# Shaping a nanobody against a C40 peptidase

Our target is a C40 family peptidase from Acidobacteriota. The site we are looking at draws together helices, strands and the loops beside them.

Here is the target: MIELYKRFLGLPYTWGGTSSFGYDCSGFTQMLVRRGGVQMPRDAQPQADWEGQQKVEKSGLQSGDLLYFGASAKKITHTGFYIGNGEFIHSTTSDMPVIQISRLDDEKWTKLLVGCRRWKR

And here is our starting binder, a 118-residue nanobody: QVQLVESGGGLVQAGGSLRLSCAASRSLSSFIFMGWYRQAPGKQRELVADIILGTLIYYADSVKGRFTIARDNAKNTAYLQMNSLKPEDTAVYYCNALLNTPYGEELWGQGTQVTVSS

Predicted structure:
Amino acid sequence: MIELYKRFLGLPYTWGGTSSFGYDCSGFTQMLVRRGGVQMPRDAQPQADWEGQQKVEKSGLQSGDLLYFGASAKKITHTGFYIGNGEFIHSTTSDMPVIQISRLDDEKWTKLLVGCRRWKR
Amino acid sequence: QVQLVESGGGLVQAGGSLRLSCAASRSLSSFIFMGWYRQAPGKQRELVADIILGTLIYYADSVKGRFTIARDNAKNTAYLQMNSLKPEDTAVYYCNALLNTPYGEELWGQGTQVTVSS
């Protein structure tokens, strides 16, 4: 494996979420799902629309499911990886451009959740 | 600098067992994931087993039921217990992890050879 910061990217580490110095939201979920042997689309909207994932209800979430956030199911702007107990891990710039754990029952995220998906694993 | 050091490879007869170790120079809570890839001669590197956030576990279909990934947080070490080994498991096994930092630094060990004779 090529080291991310040495091989892919002479890029500055100020590239928030799109480089070896950080991931954007869908690059992060793509990378995690690749660790499960599945290659999904690069961007969040195509991921949510991809037939390689099945729709699941919020009440049926399991660890490893993907969460999609936005104004509607057709205007997705963010995604995260569900880790159980109401928590998800994601790369976001909302507070700090870092990989973070957030809660689904925080009003900010509750308002924006528009889809839950399960990739075949 | 954070380092991963794997050990425990070797030569074993088919049906035998080996345990690989991957010692990290930092607490395992510092990693988003930690696991193993393997690469046989002339083949692409393939993911074998992974622990995501210390709790979510993935196994490749070819090793399910035979391999078990585990960790020892006190020793900063992850383990791959490999049972019922087959000649097809012959490969160089690489420890791999992703740091939980804004930059998401991915780390690789130097690899350890596993050879399974028939």
């Amino acid at each position: 494996m090529i080291e991310l910061y040495k091989r892919f990217l002479g890029l500055p580490y100020t590239w928030g979420g799109t480089s070896s110095f950080g991931y954007d939201c869908s690059g992060f979920t793509q990378m995690l799902v690749r660790r499960g042997g599945v290659q999904m689309p690069r961007d969040a909207q195509p991921q949510a629309d991809w037939e390689g994932q099945q729709k699941v209800e919020k009440s049926g979430l399991q660890s490893g499911d993907l969460l999609y956030f936005g104004a509607s199911a057709k205007k997705i702007t963010h995604t995260g990886f569900y880790i159980g107990n109401g928590e998800f891990i994601h790369s976001t710039t909302s507070d700090m451009p870092v990989i973070q754990i957030s809660r689904l029952d925080d009003e900010k995220w509750t308002k924006l959740l528009v889809g839950c998906r399960r990739w075949k694993r | 600098q954070v380092q991963l050091v794997e050990s425990g490879g070797g030569l074993v007869q088919a049906g035998g067992s080996l345990r690989l170790s991957c010692a990290a120079s930092r607490s395992l809570s510092s990693f988003i994931f930690m696991g193993w890839y393997r690469q046989a001669p002339g083949k692409q590197r393939e993911l074998v087993a992974d622990i995501i956030l210390g709790t979510l576990i993935y196994y490749a279909d070819s090793v399910k039921g035979r391999f078990t990934i585990a960790r020892d947080n006190a020793k900063n070490t992850a383990y791959l217990q490999m049972n019922s080994l087959k000649p097809e498991d012959t490969a160089v096994y690489y420890c791999n992890a992703l740091l939980n930092t804004p930059y998401g630094e991915e780390l690789w060990g130097q690899g350890t050879q596993v050879t399974v004779s028939s």

Numbering runs sequentially along each chain, not by an antibody scheme. Every structure, and every verdict on whether a swap helps binding, is computed rather than measured. Each round edits the best design so far, the parent. Our first parent cannot be placed reliably on the target.

## Round 1

Carrying Y to E at position 58 and L to W at position 98, the binder is predicted to bind less well than the parent. Neither design has a dependable pose, so contacts cannot explain these CDR2 and CDR3 swaps. We keep the parent.

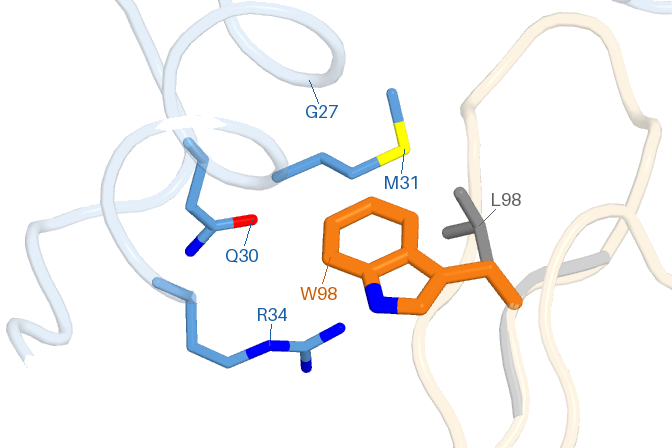
L to W at position 98, overlaid with old in gray and new in orange, near target M31 and R34 in blue. Dashes in these pictures mark polar contacts in a single prediction; the text counts only contacts that most of the models share.

## Round 2

Swapping D to E at position 50 and L to E at position 98 reduces predicted affinity. One lengthens a CDR2 acid and the other adds charge to CDR3, but we still have no trustworthy interface to read. Both are dropped.

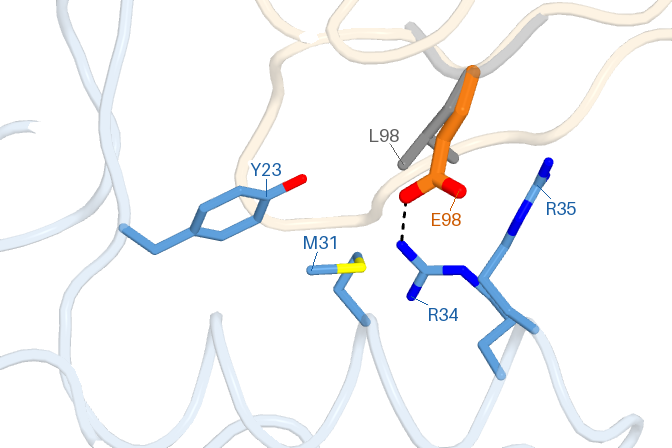
L to E at position 98, overlaid near target M31, R34 and R35.

## Round 3

The thing to know about L to I at position 53 with Y to R at position 103 is that the pair strengthens the modelled interaction. Now a credible pose appears. Binder I53 rests against target F81 and I83, while binder R103 only grazes target S20 and F21. Branched isoleucine may suit those hydrophobic strands, though we cannot separate the swaps. Both go forward.

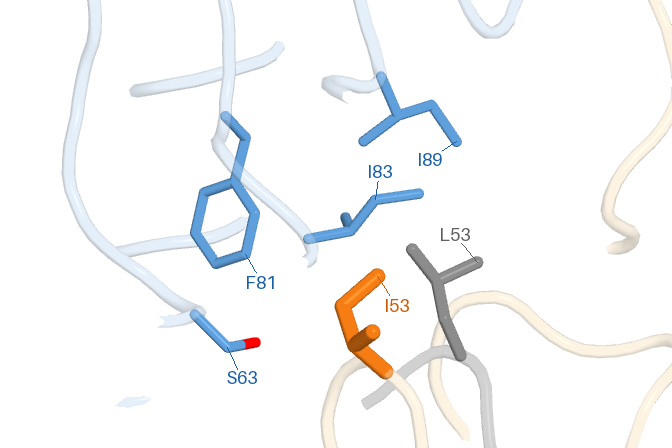
L to I at position 53, near target F81, I83 and I89.

## Round 4

With N to L at position 100, predicted binding is greatly improved. In CDR3, the asparagine only brushes target I89 and I101; the leucine settles against I101, and the pose shifts. A nonpolar side chain probably covers this greasy surface better than an amide that needs hydrogen bonds. This becomes the parent.

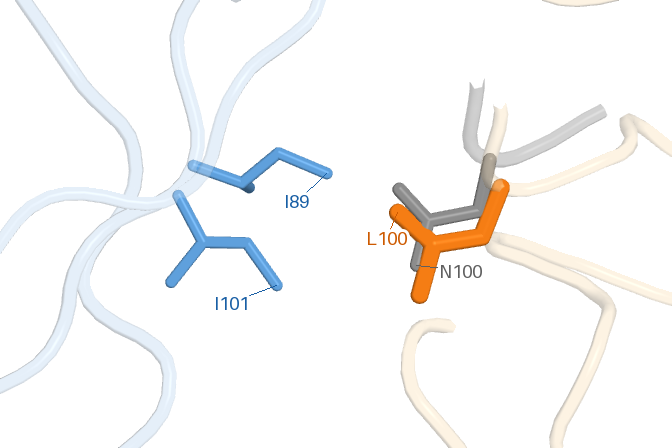
N to L at position 100, near target I89 and I101.

## Round 5

Swapping T to D at position 55 and L to M at position 98 enhances predicted affinity. Position 55 loses its faint touch on target S63, and methionine, like leucine, meets target M31.

The pose also moves. Binder I53 trades target F81 for I89, binder G54 and L56 engage target S63, and binder I32 and F33 leave target L32. The gain may come from this resettling, with neither swap isolated. We keep both.

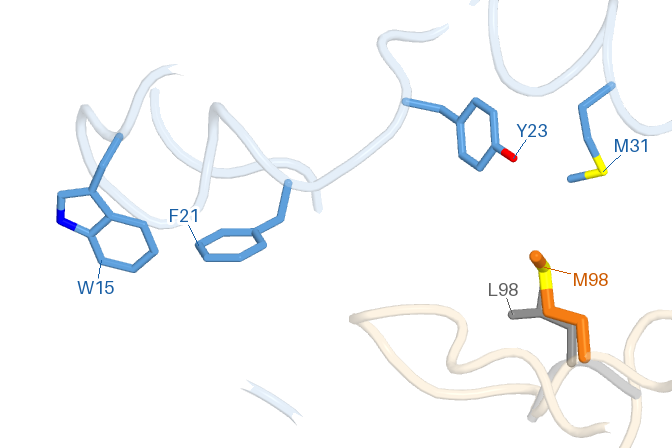
L to M at position 98, near target F21, Y23 and M31.

## Round 6

Take F to E at position 33 with D to W at position 50: the modelled interaction weakens sharply, and the pose becomes uncertain. In the parent, F33 of CDR1 lies against target M31 and R35, and binder D50 forms a salt bridge with that arginine. Losing either the ring or the charge pair could be responsible.

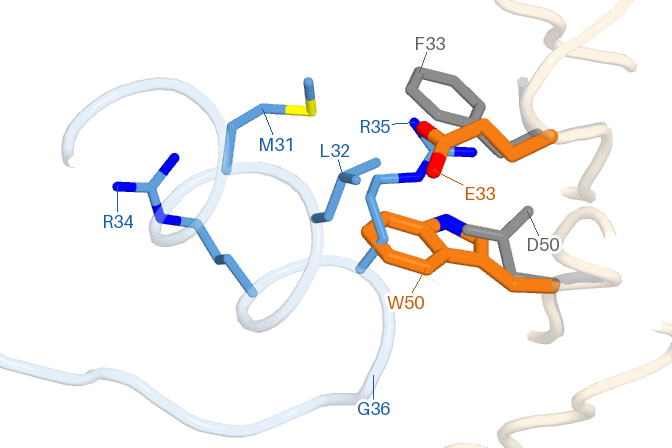
F to E at position 33 and D to W at position 50, laid on the parent's pose near target M31 and R35.

## Round 7

Carrying P to R at position 102, the binder is essentially unchanged in predicted binding. Both residues form a backbone-to-backbone hydrogen bond with target I99, which may be why the side chain matters little. Arginine adds contact with target V98 to no clear benefit, so the parent stays.

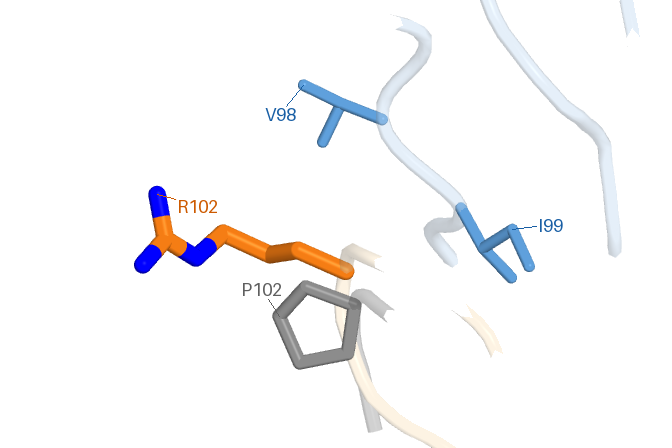
P to R at position 102, near target V98 and I99.

## Round 8

The G to Y swap at position 54 reduces predicted affinity. Glycine's backbone hydrogen bonds to target S63, whereas tyrosine finds no lasting partner. Binder L56 also loses target S63 and G64, although binder F33 regains target L32. Perhaps CDR2 needs glycine's backbone freedom here.

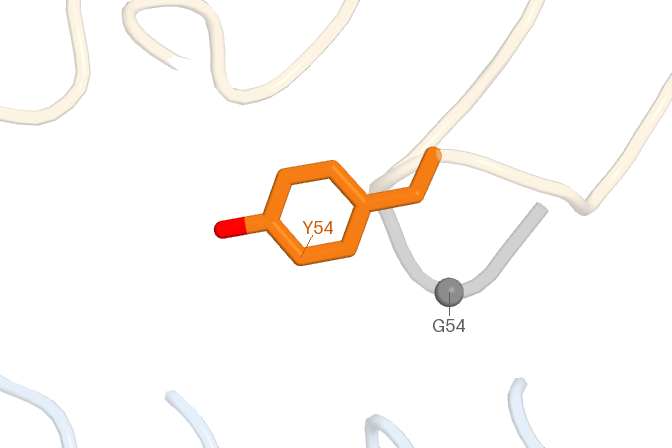
G to Y at position 54, overlaid, with no target residue close enough to draw.

## Round 9

What about G to L at position 54? It weakens the modelled interaction too. The pose shifts, the hydrogen bond to target S63 disappears, and binder L56 and F33 change contacts just as before. Aromatic and aliphatic replacements behave alike, suggesting that bulk itself disturbs this loop.

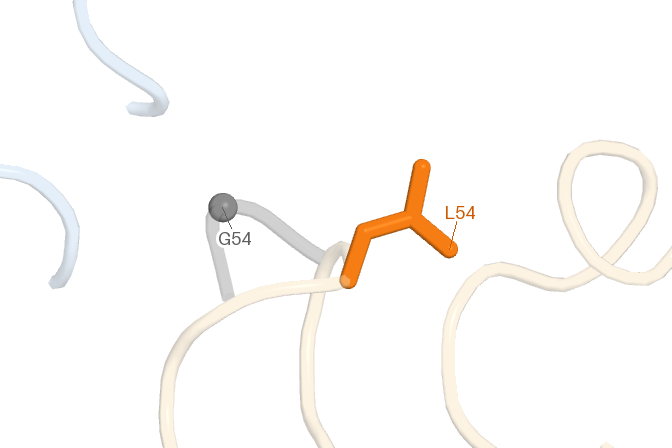
G to L at position 54, overlaid, with no target residue within drawing range.

## Round 10

With I to R at position 52 and L to I at position 100, predicted binding is severely impaired, and no reliable pose remains. The parent's I52 touches target R35 and F81, and its L100 covers target I101. A new arginine could repel target R35, but altered branching at position 100 may also cost something.

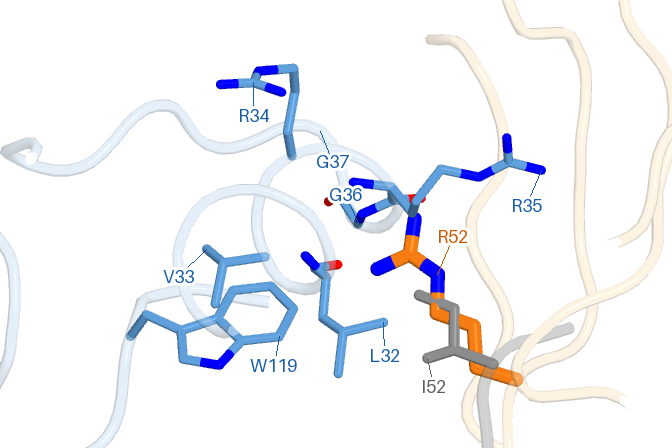
I to R at position 52, laid on the parent's pose near target L32, R35 and W119.

## Round 11

The Y to F swap at position 58 is about neutral for predicted affinity. Either ring lies over target G36 and G37, where glycines leave the backbone exposed. The hydroxyl looks dispensable, but the parent keeps tyrosine.

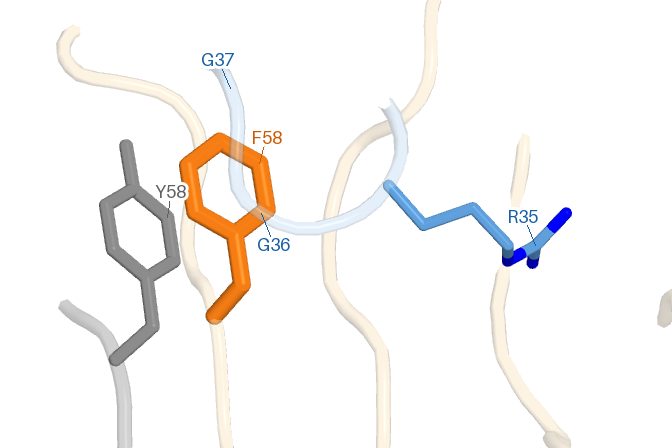
Y to F at position 58, near target R35, G36 and G37.

## Round 12

The thing to know about T to S at position 101 is that it leaves the modelled interaction much as it is. Both residues merely skim target I99, so threonine's extra methyl probably contributes little. The parent stands.

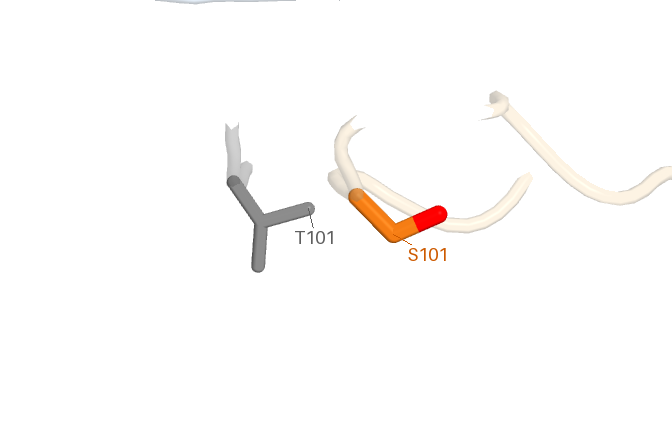
T to S at position 101, with no target residue near enough to show.

## Round 13

Carrying L to S at position 56 and Y to D at position 58, the binder is predicted to bind far less well. The parent's L56 reaches target S63, G64, F81 and R121, and its Y58 covers target G36 and G37. Neither replacement holds a contact, the pose moves, and binder I52 loses target R35. Small polar groups apparently cannot supply this packing.

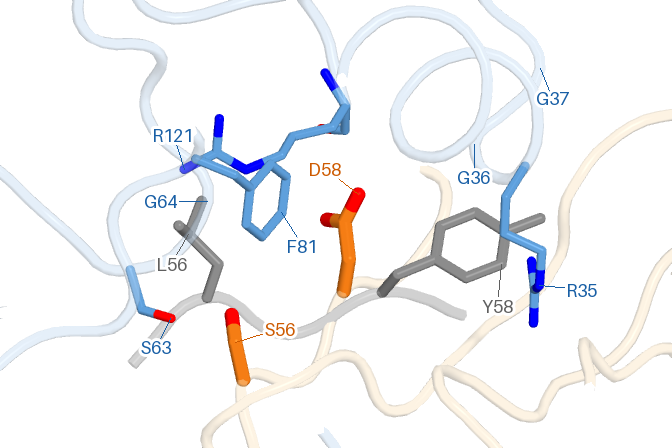
L to S at position 56 and Y to D at position 58, near target G36, G37, F81 and R121.

## Round 14

Swapping I to T at position 52 and I to V at position 53 greatly reduces predicted affinity, leaving the pose unresolved. Between them, the parent's isoleucines span target R35, F81, I83 and I89. Shortening both, and making one polar, plausibly undermines a shared hydrophobic patch.

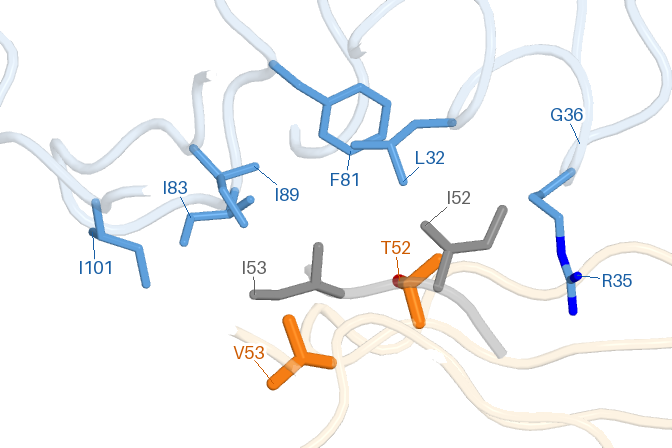
I to T at position 52 and I to V at position 53, laid on the parent's pose near target R35, F81, I83 and I89.

## Round 15

Now take I to S at position 53 with Y to Q at position 58: the modelled interaction is much weaker, with no convincing placement. We give up an isoleucine against target I83 and I89 and a ring over target G36 and G37. Either polar replacement could be costly.

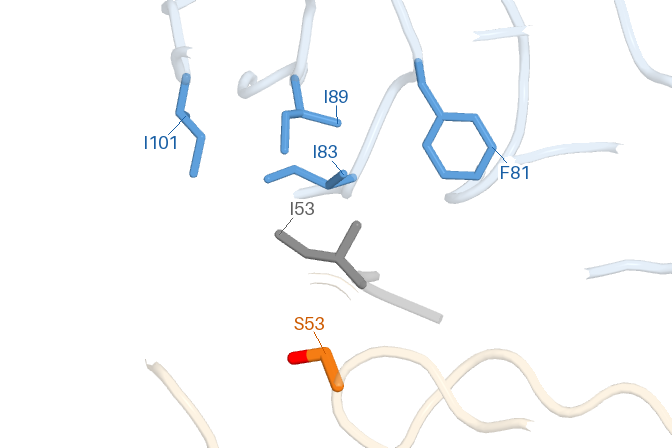
I to S at position 53, laid on the parent's pose near target F81, I83 and I89.

## Round 16

With D to W at position 50 alone, predicted binding is about unchanged. Tryptophan still lies against target R35, and binder E106 takes over the salt bridge, perhaps compensating. Binder I32 and F33 gain target L32, while binder L47 and L56 lose target R35 and R121, respectively. This points to the position 33 swap as the likelier problem in round 6. The parent stays.

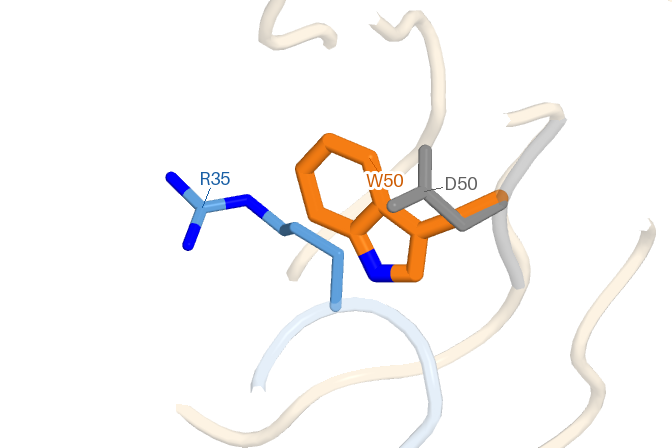
D to W at position 50, overlaid beside target R35.

## Round 17

Combining Y to F at position 58 and P to R at position 102 is roughly neutral for predicted affinity, like each swap alone. The ring adds target R35 and the arginine adds target V98, keeping its backbone bond, while binder L56 loses target R121. Neither swap goes forward.

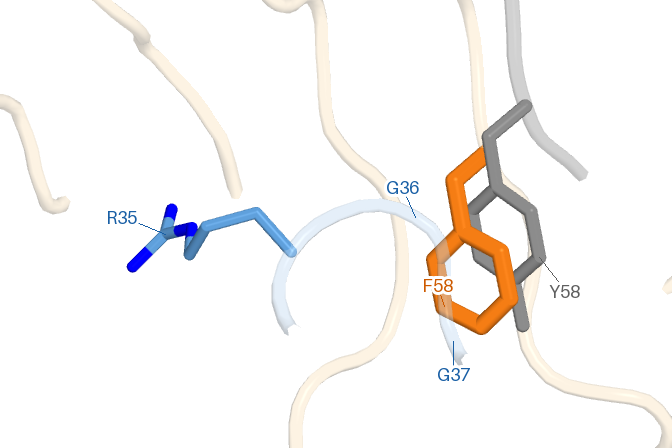
Y to F at position 58, beside target R35, G36 and G37.

## Round 18

Consider D to S at position 50 with Y to M at position 58: together they weaken the modelled interaction. In a shifted pose, serine hydrogen bonds to the backbone of target R35, and binder E106 supplies the salt bridge. Methionine keeps target G36 but exchanges G37 for W119 and R121. Losing the flat ring may matter, though serine could share the cost.

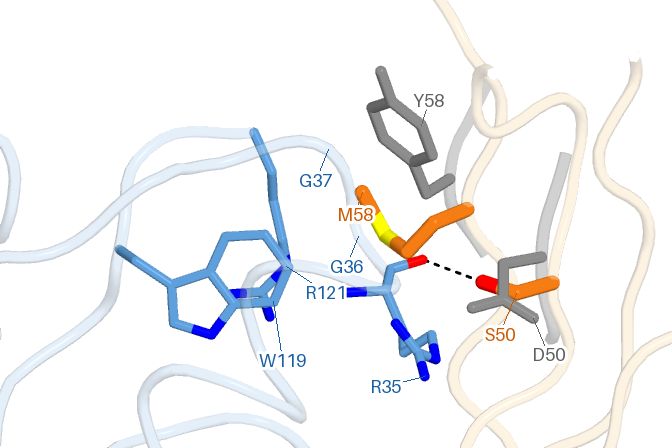
Y to M at position 58 and D to S at position 50, near target R35, G36, W119 and R121.

## Round 19

Carrying R to M at position 103, the binder is predicted to bind about as well as the parent. Arginine only brushes target F21 and I99, and methionine just I99, so the charge seems unimportant here. We keep arginine.

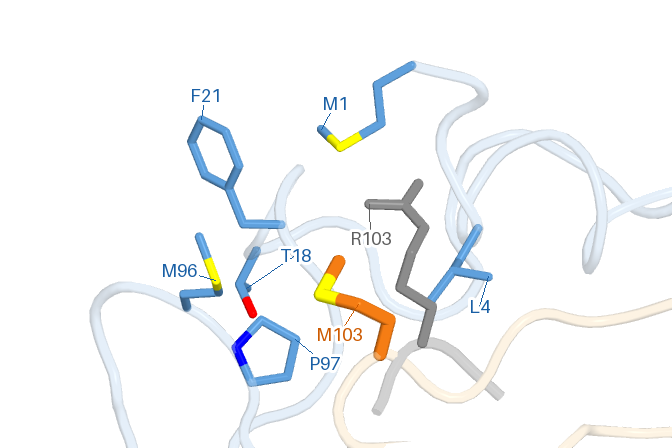
R to M at position 103, near target F21, M96 and P97.

## What this target wants

The best design comes from round 5 and is predicted to bind far better than the start, with a well-defined modelled interface. It carries I53, D55, M98, L100 and R103.

Here is its sequence: QVQLVESGGGLVQAGGSLRLSCAASRSLSSFIFMGWYRQAPGKQRELVADIIIGDLIYYADSVKGRFTIARDNAKNTAYLQMNSLKPEDTAVYYCNAMLLTPRGEELWGQGTQVTVSS

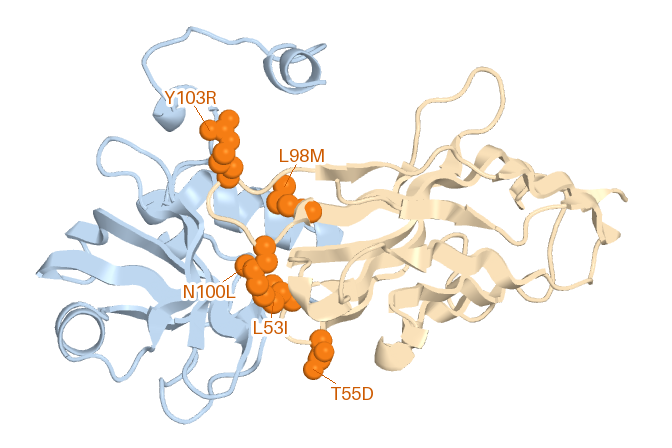
The final complex, with the target pale blue, the binder pale orange and side chains changed from the start as orange spheres.

The predictions favor hydrophobic cover for the target's strands. Binder L100 against target I101 is our clearest single gain. Binder I52 and L56 meet target F81, and binder I53 meets target I83 and I89, though the evidence there comes from paired swaps. Also favored are glycine at binder position 54, bonding to target S63, and an aromatic ring at 58, over target G36 and G37.

On the helix, binder F33 and M98 cover target M31, and binder I32 reaches target F28. Target R35 receives hydrogen bonds from binder Y37 and N96 and a salt bridge from binder D50, where tryptophan is also tolerated. Binder positions 101 to 103 accept the alternatives tried on this design.

So the predictions favor keeping that nonpolar face intact, avoiding bulk at binder position 54, and avoiding small polar or charged replacements at 33, 52, 53, 56 and 58.